The target was thioredoxin from Campylobacterota.

Target sequence: MKKITISLILIVLTLLAHDFGNVPEKKLSQIKKDRPLMVMIGKTHCIWCDSMAPQIKEIKEQYPKTVIYYMNVDKAPLDAINNNISELPVQLFYDKNGKEVARHVGYINKKGLLEYLRKYGVLVE

Starting nanobody (VHH), numbered sequentially along the chain: EVQLVESGGGLVQAGESLRLSCAASGSISNKAIDGWYRQPPGKQREGVAAILGFGPPGYAESVKGRFAISKANAKNTVYLQMNSLRPEDTAVYYCKVLRGGKAYWGQGTQVTVSS

This is the structural model for those sequences.
């Protein structure tokens, strides 16, 4: 029983550590934009970014062929300013030609994010 | 409203240094991001360096190790220290700031590096 309780605490601590699961982390300038994709823009110590992380992780687990990246602005400030990222979090949506076709600023839950992914042709069911 | 004024440009020889300044009028937020861009003759404007609040700066590969961005929030000023200048660094240099979801640009300052 004590080992199970310790494991639950460790799982909670990893969720609080900004865990996006299988979503790869890349700078916007390093992402090959030859297919529809979304980029989640955030940073560590961002409450709303942390609130979105488990929901994006869940989306990637449910839709593993859907292309999603994460970019941390503290690691990529030049990419952030090049793309006019002044508030966090942000979700950027690209088409197959590498054109940004939409963006959402701020928190959005899993349901709302799935609606964006579907609307802009990013979701692969 | 934010207005930006760059200064510190000029004509220098290869290997010399310059320090650019960008003074901002109006309010500055600690959540703002500041950057330097340059437009070489006949080319598109390109990003050179950026800094978000008090986070680590980022640089274009062509200037890493030679250029340093810094800021003095009490003076509403961002700086670009440019060392070991090369003729390829010749450009009009612009500061850019993001404040309240809006981008502001300076008018530019010319840097010319002769061989």
């Amino acid at each position: 029983m004590k080992k199970i309780t310790i494991s639950l605490i460790l799982i909670v601590l990893t969720l609080l550590a900004h865990d996006f699961g299988n979503v790869p982390e890349k700078k916007l300038s390093q992402i090959k934009k030859d297919r529809p994709l979304m980029v989640m823009i955030g940073k560590t110590h961002c409450i709303w970014c942390d609130s979105m992380a488990p929901q994006i992780k869940e989306i990637k687990e449910q839709y593993p062929k859907t292309v999603i990246y994460y970019m941390n602005v503290d690691k990529a400030p030049l990419d952030a300013i090049n793309n006019n990222i002044s508030e966090l979090p942000v979700q950027l949506f690209y088409d197959k030609n590498g054109k940004e076709v939409a963006r959402h600023v701020g928190y959005i839950n899993k349901k709302g994010l799935l609606e964006y992914l579907r609307k802009y042709g990013v979701l692969v069911e | 409203e934010v207005q930006l004024v760059e200064s510190g440009g000029g004509l220098v020889q290869a290997g010399e240094s310059l320090r650019l300044s960008c003074a901002a009028s109006g309010s500055i937020s600690n959540k703002a991001i500041d950057g330097w861009y340059r437009q070489p003759p006949g080319k598109q404007r390109e990003g050179v360096a950026a800094i978000l609040g008090f986070g680590p700066p980022g640089y274009a590969e062509s200037v890493k190790g030679r250029f340093a961005i810094s800021k003095a929030n009490a003076k509403n000023t961002v700086y670009l220290q440019m060392n070991s200048l090369r003729p390829e660094d010749t450009a009009v240099y612009y500061c850019k700031v993001l404040r309240g979801g809006k981008a502001y640009w300076g008018q530019g300052t010319q840097v010319t590096v002769s061989s």

Every structure and binding outcome described here was computed, and none was measured.

## Mutant 1: F54D

F54D in the binder, compared with the starting design, produced tighter predicted binding. Neither the phenylalanine nor the aspartate at this CDR2 position made a persistent contact with the target, so the interface offered no direct explanation. Replacing an unused aromatic ring with a small charged group may simply have suited the loop. This mutant became the baseline, the design on which further mutations were made and against which they were judged.

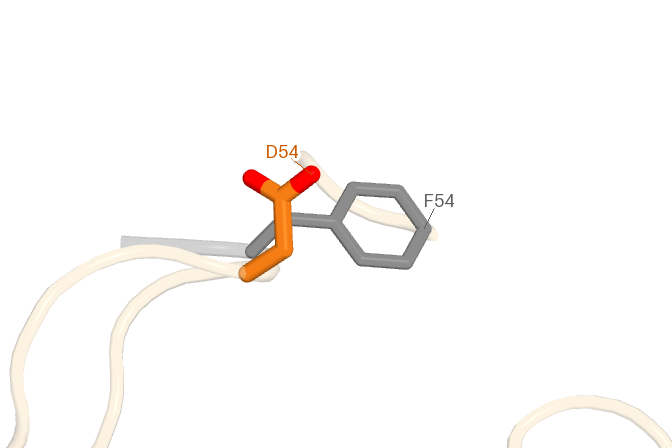
F54D, with the old side chain in gray and the new one in orange; target residues, blue in these close-ups, are too distant to appear here. In every panel, a dashed line is a polar contact in that particular model; the description keeps to bonds found in a majority of the models.

## Mutant 2: I28L/R99Q

Swapped into the baseline, I28L/R99Q boosted predicted binding. Position 28 in CDR1 and position 99 in CDR3 stayed clear of the target both before and after, and elsewhere the binder's Ala50 actually lost its contact with target Ile81. The contacts did not account for the gain, nor could it be assigned to either mutation alone. Both were carried into the new baseline.

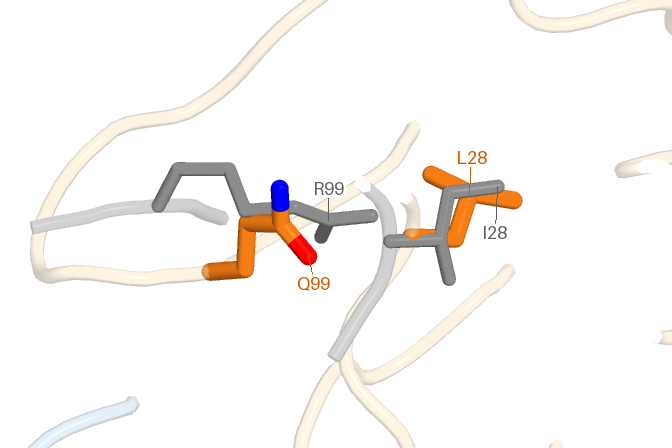
I28L/R99Q, with no target residue near enough to be shown.

## Mutant 3: D34T

Once D34T was made, the binder was predicted to grip the target about as tightly as the baseline did. Asp34 in CDR1 only grazed target Ile81, and threonine did the same. With so little contact, the charge here apparently mattered little. The baseline was unchanged.

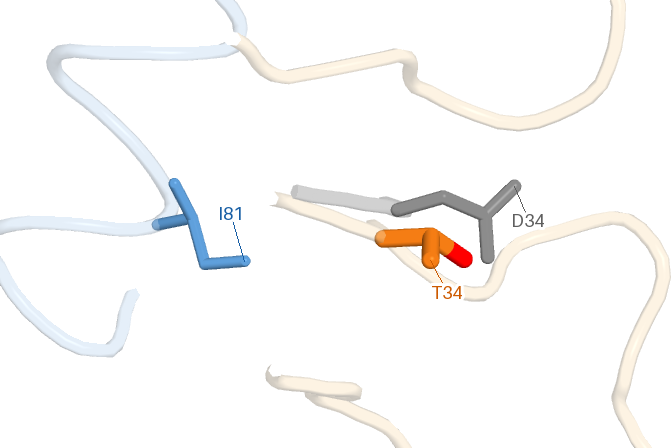
D34T beside target Ile81.

## Mutant 4: I33E/A50T/K96R

I33E/A50T/K96R produced far looser predicted binding than the baseline and was dropped. The complex could no longer be modelled with confidence, so only the old contacts could be read. Ile33 in CDR1 had rested against target Pro77, Ala80 and Ile81, and Ala50 in CDR2 against target Pro77 and Leu78. Lys96 in CDR3 had lain along target Ile81, hydrogen bonding to its backbone and to Asn84.

Each mutation was a plausible culprit. Glutamate brought charge to a nonpolar patch, threonine added a polar branch where a methyl group had sufficed, and arginine changed the reach and geometry of a hydrogen bond donor.

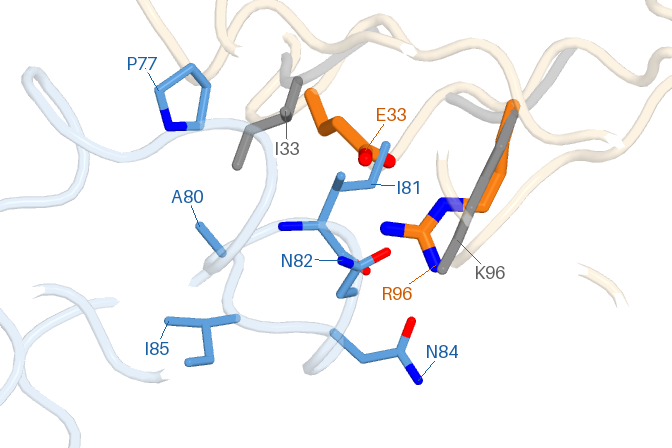
I33E and K96R laid onto the baseline pose, with target Pro77, Ala80, Ile81 and Asn84 among the residues shown.

## Mutant 5: D34M/G55E

Introducing D34M/G55E did not alter predicted binding. Methionine, like the aspartate before it, only brushed target Ile81. Gly55 in CDR2 had made no regular contact, whereas Glu55 reached target Asp74, bringing like charges together. The binder's framework residue Tyr37 also gained packing against target Asn82. Added contact may have offset the repulsion, or both effects may have been small. Neither mutation was kept.

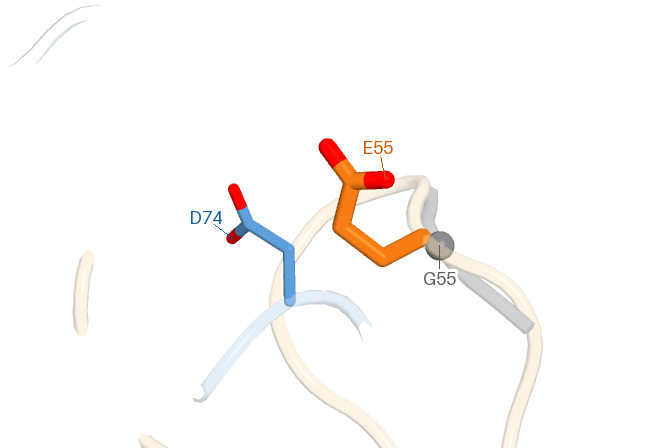
G55E next to target Asp74.

## Mutant 6: G58K/L98Y

With G58K/L98Y in place, the binder was predicted to hold the target far more loosely than the baseline did. No reliable docking emerged. Gly58 in CDR2 had sat just within reach of target Pro77 and Leu78, where a long, charged lysine might not have fitted. Leu98 in CDR3 had covered target Ile81, Asn84, Ile85 and Ser86. The pair could not tell us whether the tyrosine shared any blame, and the baseline stood.

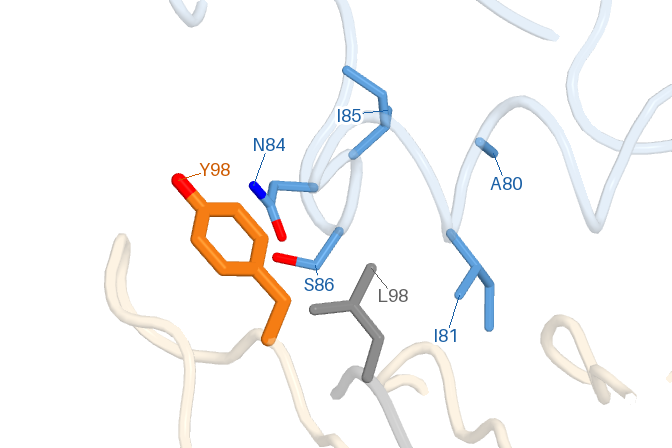
L98Y near target Ala80, Ile81, Asn84, Ile85 and Ser86.

## Mutant 7: L98S

L98S alone gave far looser predicted binding than the baseline. Serine formed a hydrogen bond to the backbone of target Ile85 but gave up all of leucine's packing against Ile81 and the Asn84 to Ser86 loop. The binder's Ala50 regained contact with target Ile81, to little avail. I inferred that position 98 needed enough bulk to cover this surface, and that a hydrogen bond from a small side chain was a poor substitute. Leucine stayed.

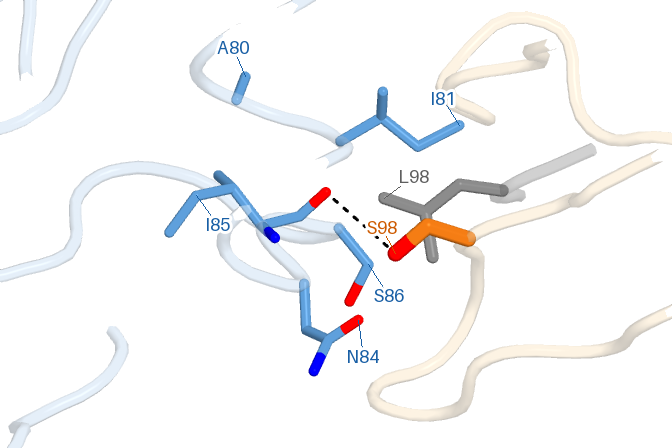
L98S against target Ile81 and the loop residues Asn84, Ile85 and Ser86.

## Mutant 8: I33Q/I51V

Swapped into the baseline, I33Q/I51V impaired predicted binding. Gln33 left the nonpolar patch of target Pro77, Ala80 and Ile81, instead touching Ser86 and hydrogen bonding to the Ile85 backbone. In CDR2, Val51 lost isoleucine's faint contact with target Pro77.

The effects spread. Binder Leu52 and Pro56 picked up target Pro77 and Asp74, respectively, but Leu98 came away from target Ile81. Tyr37 lost its hydrogen bond to the target's Asn82 backbone, and Gly101 lost its bond to target Ser86. Removing a hydrophobic side chain from position 33 seemed the likelier cause, although it was not tested alone. The pair was discarded.

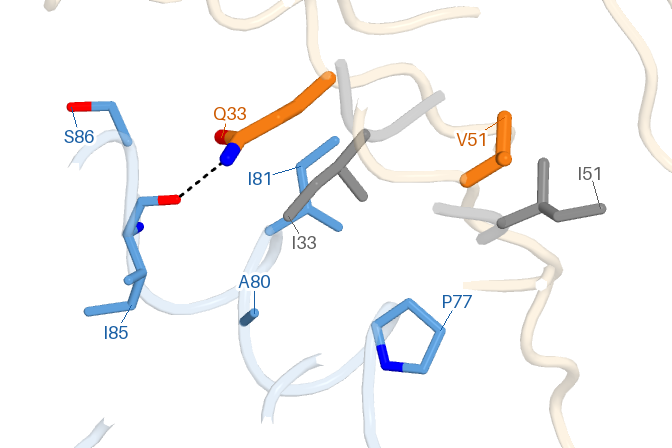
I33Q/I51V with target Pro77, Ala80, Ile81, Ile85 and Ser86.

## Mutant 9: G58M/L98Q/G101L

Once G58M/L98Q/G101L was made, the predicted grip was far weaker than the baseline's. The binder had no dependable placement on the target. Methionine added bulk near target Pro77 and Leu78, and glutamine put a polar amide where Leu98 had covered target Ile81 and the adjoining loop. The third mutation altered Gly101 in CDR3, whose backbone had hydrogen bonded to target Ser86. Crowding at 58 or poorer packing at 98 would have fitted the earlier results, but the causes could not be separated. None was retained.

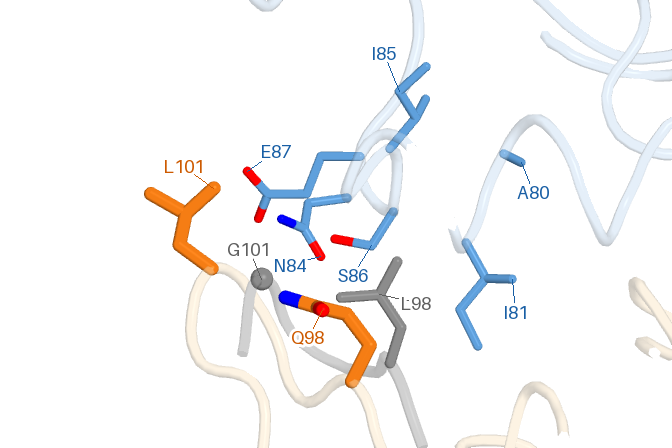
L98Q and G101L laid onto the baseline pose, near target Ile81 and Asn84 through Glu87.

## Mutant 10: G101R

G101R, compared with the baseline, produced equivalent predicted binding. The glycine's backbone hydrogen bond to target Ser86 gave way to arginine contacts with target Glu87 and Val105, including a salt bridge to Glu87. Ion pairs near the edge of an interface often yield little, since they compete with water and restrain a flexible side chain. The exchange seemed to be an even one, and glycine remained.

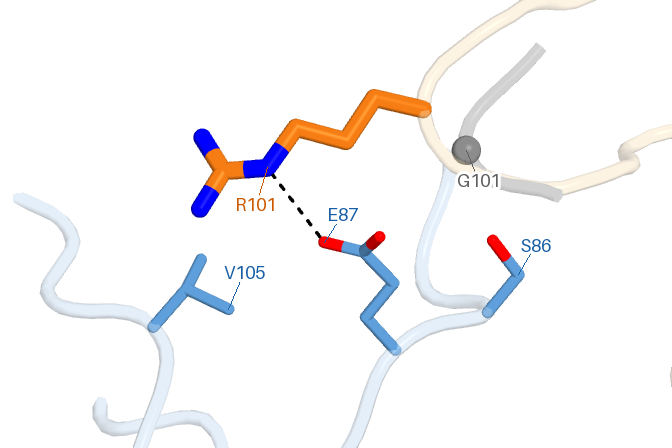
G101R with target Ser86, Glu87 and Val105.

## Mutant 11: I33V/D34Y/G101L

The I33V/D34Y/G101L combination left predicted binding essentially unchanged. The shorter Val33 kept target Ile81 and gained Ser86 while losing Pro77 and Ala80, both of which the binder's Leu52 picked up. Tyr34 merely skimmed target Ile81, and Leu101 made no lasting contact. Elsewhere, binder Ala50 reached target Ile81 and Tyr37 lost its bond to the target's Asn82 backbone.

Neighboring hydrophobic residues apparently covered for the smaller valine. The result also suggested that G101L had not been the main problem in mutant 9. The baseline was kept.

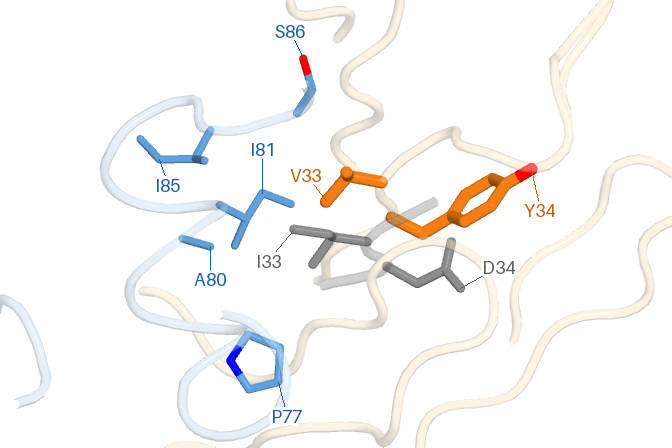
I33V and D34Y with target Pro77, Ala80, Ile81, Ile85 and Ser86.

## Mutant 12: I51V/L52I

With I51V/L52I, the binder was expected to grip the target about as tightly as the baseline did. Val51 stayed at the fringe of target Pro77, while Ile52 preserved leucine's contact with target Val73 and added Pro77. These conservative CDR2 swaps kept nonpolar surface against nonpolar surface, but offered no gain and were not adopted. The tolerance of Val51 here strengthened the case against Gln33 in mutant 8.

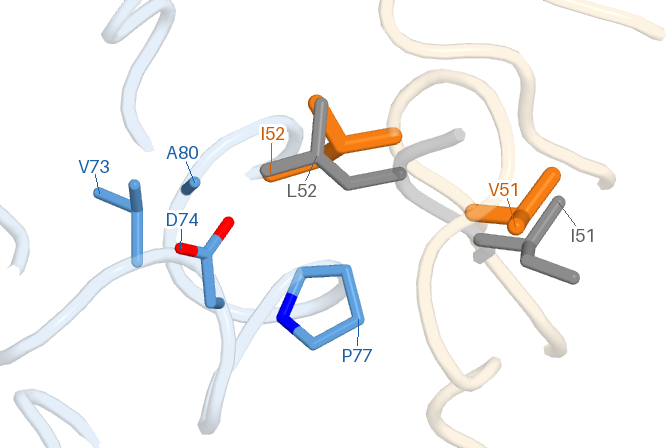
I51V/L52I facing target Val73, Asp74, Pro77 and Ala80.

## Mutant 13: A50Y/G58H/K96T

A50Y/G58H/K96T produced far looser predicted binding than the baseline. The modelled binder found no convincing position on the target. Aromatic rings had replaced the tiny Ala50 and Gly58, both close to target Pro77 and Leu78, and could well have obstructed the approach to that helical surface. Threonine was also probably too short to reproduce the hydrogen bonds from Lys96 to target Ile81 and Asn84. Any of these might have sufficed, and all were dropped.

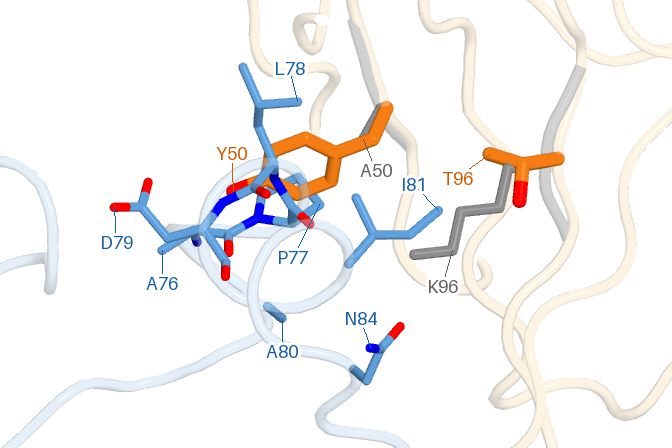
A50Y and K96T laid onto the baseline pose, with target Ala76 through Ile81 and Asn84.

## Mutant 14: K96T/L98R

Swapped into the baseline, K96T/L98R severely impaired predicted binding. Thr96 lost lysine's hydrogen bonds and kept only a glancing contact with target Ile81. Arg98 lay against target Ile81 and Ser86 and took over hydrogen bonding to Asn84, but no longer covered Ile85.

Around them, binder Ile33 lost target Ala80, Ala50 gained target Ile81, and Tyr37 switched its backbone partner from target Asn82 to Ile81. Gly101 now bonded to the backbone of target Ser86. This rearranged network evidently could not replace what lysine and leucine had supplied together, so the baseline stood.

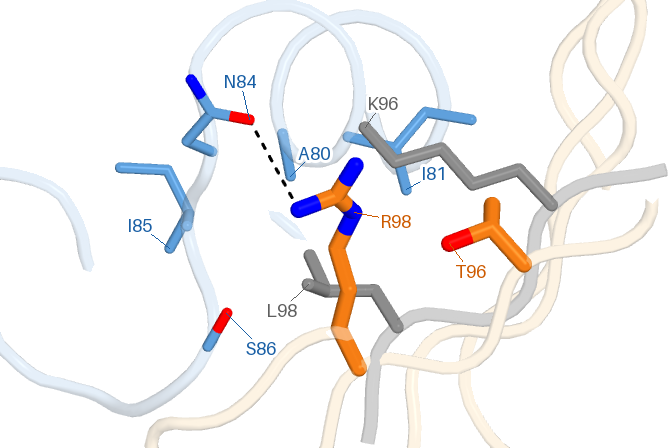
K96T/L98R with target Ala80, Ile81, Asn84, Ile85 and Ser86.

## Mutant 15: D34S/L98Y/A103I

Once D34S/L98Y/A103I was made, the binder was predicted to grip the target more tightly than the baseline did. Ser34 remained marginal to target Ile81. Tyr98 relinquished that residue but covered target Asn84, Ile85 and Ser86, and Ile103 in CDR3 settled against target Asn84, which alanine had scarcely reached. Binder Ile33 and Leu52 both gained target Ser86 and Ala50 regained target Ile81, although Gly101 lost its hydrogen bond.

Fuller packing around the target loop was a reasonable explanation, though no single mutation could be credited. Tyrosine could clearly be accommodated at 98, which cast suspicion on G58K in mutant 6. All three mutations entered the new baseline.

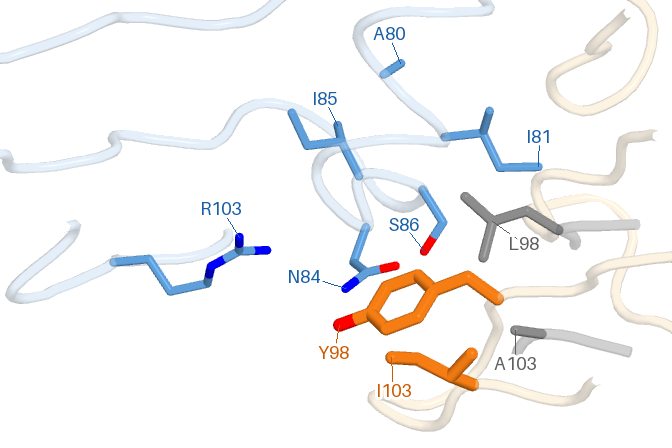
L98Y and A103I with target Ala80, Ile81, Asn84, Ile85, Ser86 and Arg103.

## Mutant 16: I33L/P56K/Y59K

I33L/P56K/Y59K, compared with this new baseline, produced looser predicted binding. Leu33 kept target Ala80, Ile81 and Ser86 and added Ile85. In CDR2, Lys56 retained proline's contact with target Asp74 and formed a salt bridge to it, while Lys59, like the tyrosine, hardly met target Leu78.

The possible costs lay elsewhere. Binder Tyr37 lost its packing against target Ile81, Leu52 traded target Ser86 for Pro77, and Asp54 moved close to the like-charged target Asp74. Removing the proline may have let CDR2 shift, but that was not isolated. The mutant was set aside.

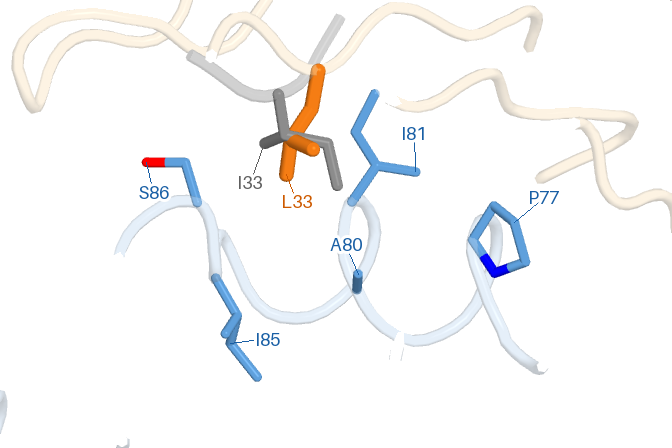
I33L among target Pro77, Ala80, Ile81, Ile85 and Ser86.

## Mutant 17: A50V/Y59T

Introducing A50V/Y59T sharply impaired predicted binding. No trustworthy model of the complex resulted. Ala50 had nestled against target Pro77, Leu78 and Ile81, whereas Tyr59 had been peripheral to target Leu78. Since valine is nonpolar, its size was the more obvious suspect, consistent with the mutants carrying threonine or tyrosine at 50. Still, Tyr59 might have supported the binder's own structure. The baseline was unchanged.

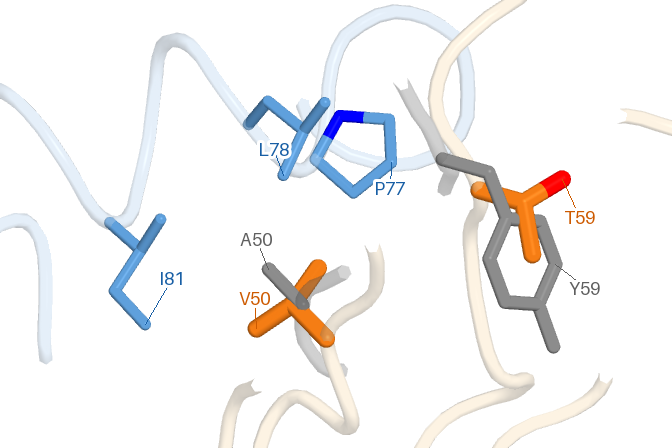
A50V/Y59T with target Pro77, Leu78 and Ile81.

## Mutant 18: K96Y

With K96Y alone, the binder was predicted to hold the target far more loosely than the baseline did. Its placement became uncertain. Lysine had laid its aliphatic stem against target Ile81 and offered hydrogen bonds to that residue's backbone and to Asn84. A rigid aromatic ring presumably could not do both jobs. This single mutation gave the clearest evidence for Lys96, which was retained.

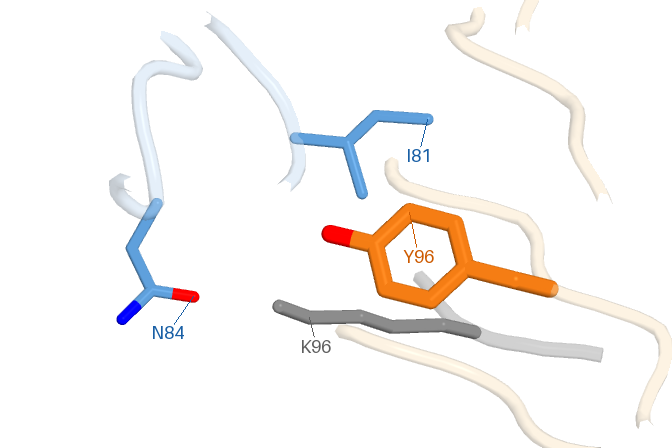
K96Y beside target Ile81 and Asn84.

## Mutant 19: L52M/Y98L/I103N

L52M/Y98L/I103N gave far looser predicted binding than the baseline and was not kept. Met52 held target Val73 but lost Ser86 and Leu88. The restored Leu98 touched the same target residues as tyrosine, Asn84 through Ser86, while Asn103 nearly lost hold of target Asn84. Binder Ile33 also came away from target Ser86. Leucine had served at 98 in earlier baselines, so I suspected the thinner packing at 52 and 103, without being able to apportion the loss.

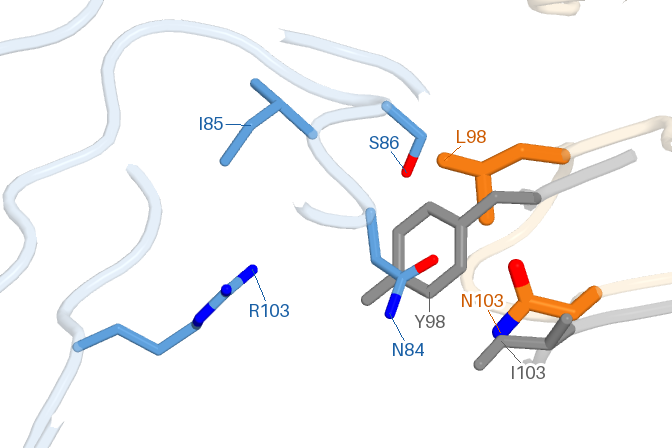
Y98L and I103N with target Asn84, Ile85, Ser86 and Arg103.

## The final design

The best design was mutant 15, which carried I28L/D34S/F54D/L98Y/R99Q/A103I. It was predicted to bind far better than the starting nanobody, and its interface was modelled with confidence.

Final sequence: EVQLVESGGGLVQAGESLRLSCAASGSLSNKAISGWYRQPPGKQREGVAAILGDGPPGYAESVKGRFAISKANAKNTVYLQMNSLRPEDTAVYYCKVYQGGKIYWGQGTQVTVSS

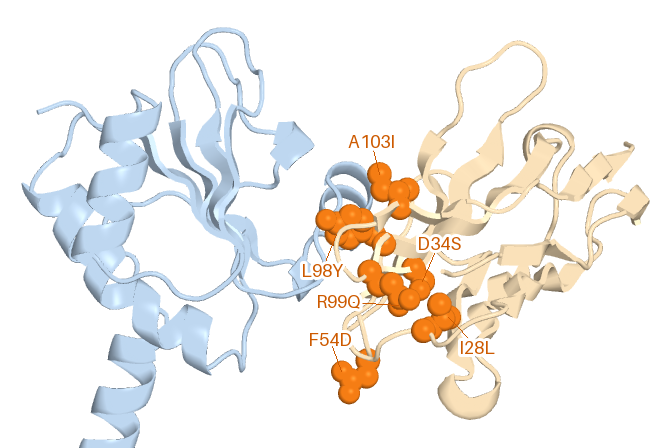
The final complex, with the target in pale blue, the binder in pale orange and the side chains that differ from the start as orange spheres.

## What the predictions favored

The predictions favored a binder that covered the target's helical patch of Pro77, Leu78, Ala80 and Ile81 together with the loop from Asn84 to Leu88. On the helical side, that meant an aliphatic residue such as isoleucine or valine at binder position 33, a small alanine at 50, and leucine or isoleucine at 52 against target Val73. Lys96 combined packing with hydrogen bonds to target Ile81 and Asn84, and no replacement was tolerated in the mutants tried. Tyr37, never mutated, touched target Ile81 and hydrogen bonded to Asn82. Along the loop, the models favored a bulky, largely hydrophobic residue at 98, best seen as tyrosine in combination with Ile103. Binder Lys31 and Pro56 met target Glu87 and Asp74 at the margins.

The predictions argued against replacing Lys96 or shrinking position 98 to serine. They also disfavored polar residues at 33 and larger ones at 50 or 58, although that evidence came only from combined mutations. Positions 34 and 101 were permissive, and mutants that added salt bridges to target Asp74 or Glu87 brought no predicted gain. Above all, the models favored close packing around target Ile81 and the neighboring loop, with the hydrogen bonds from binder Lys96 intact.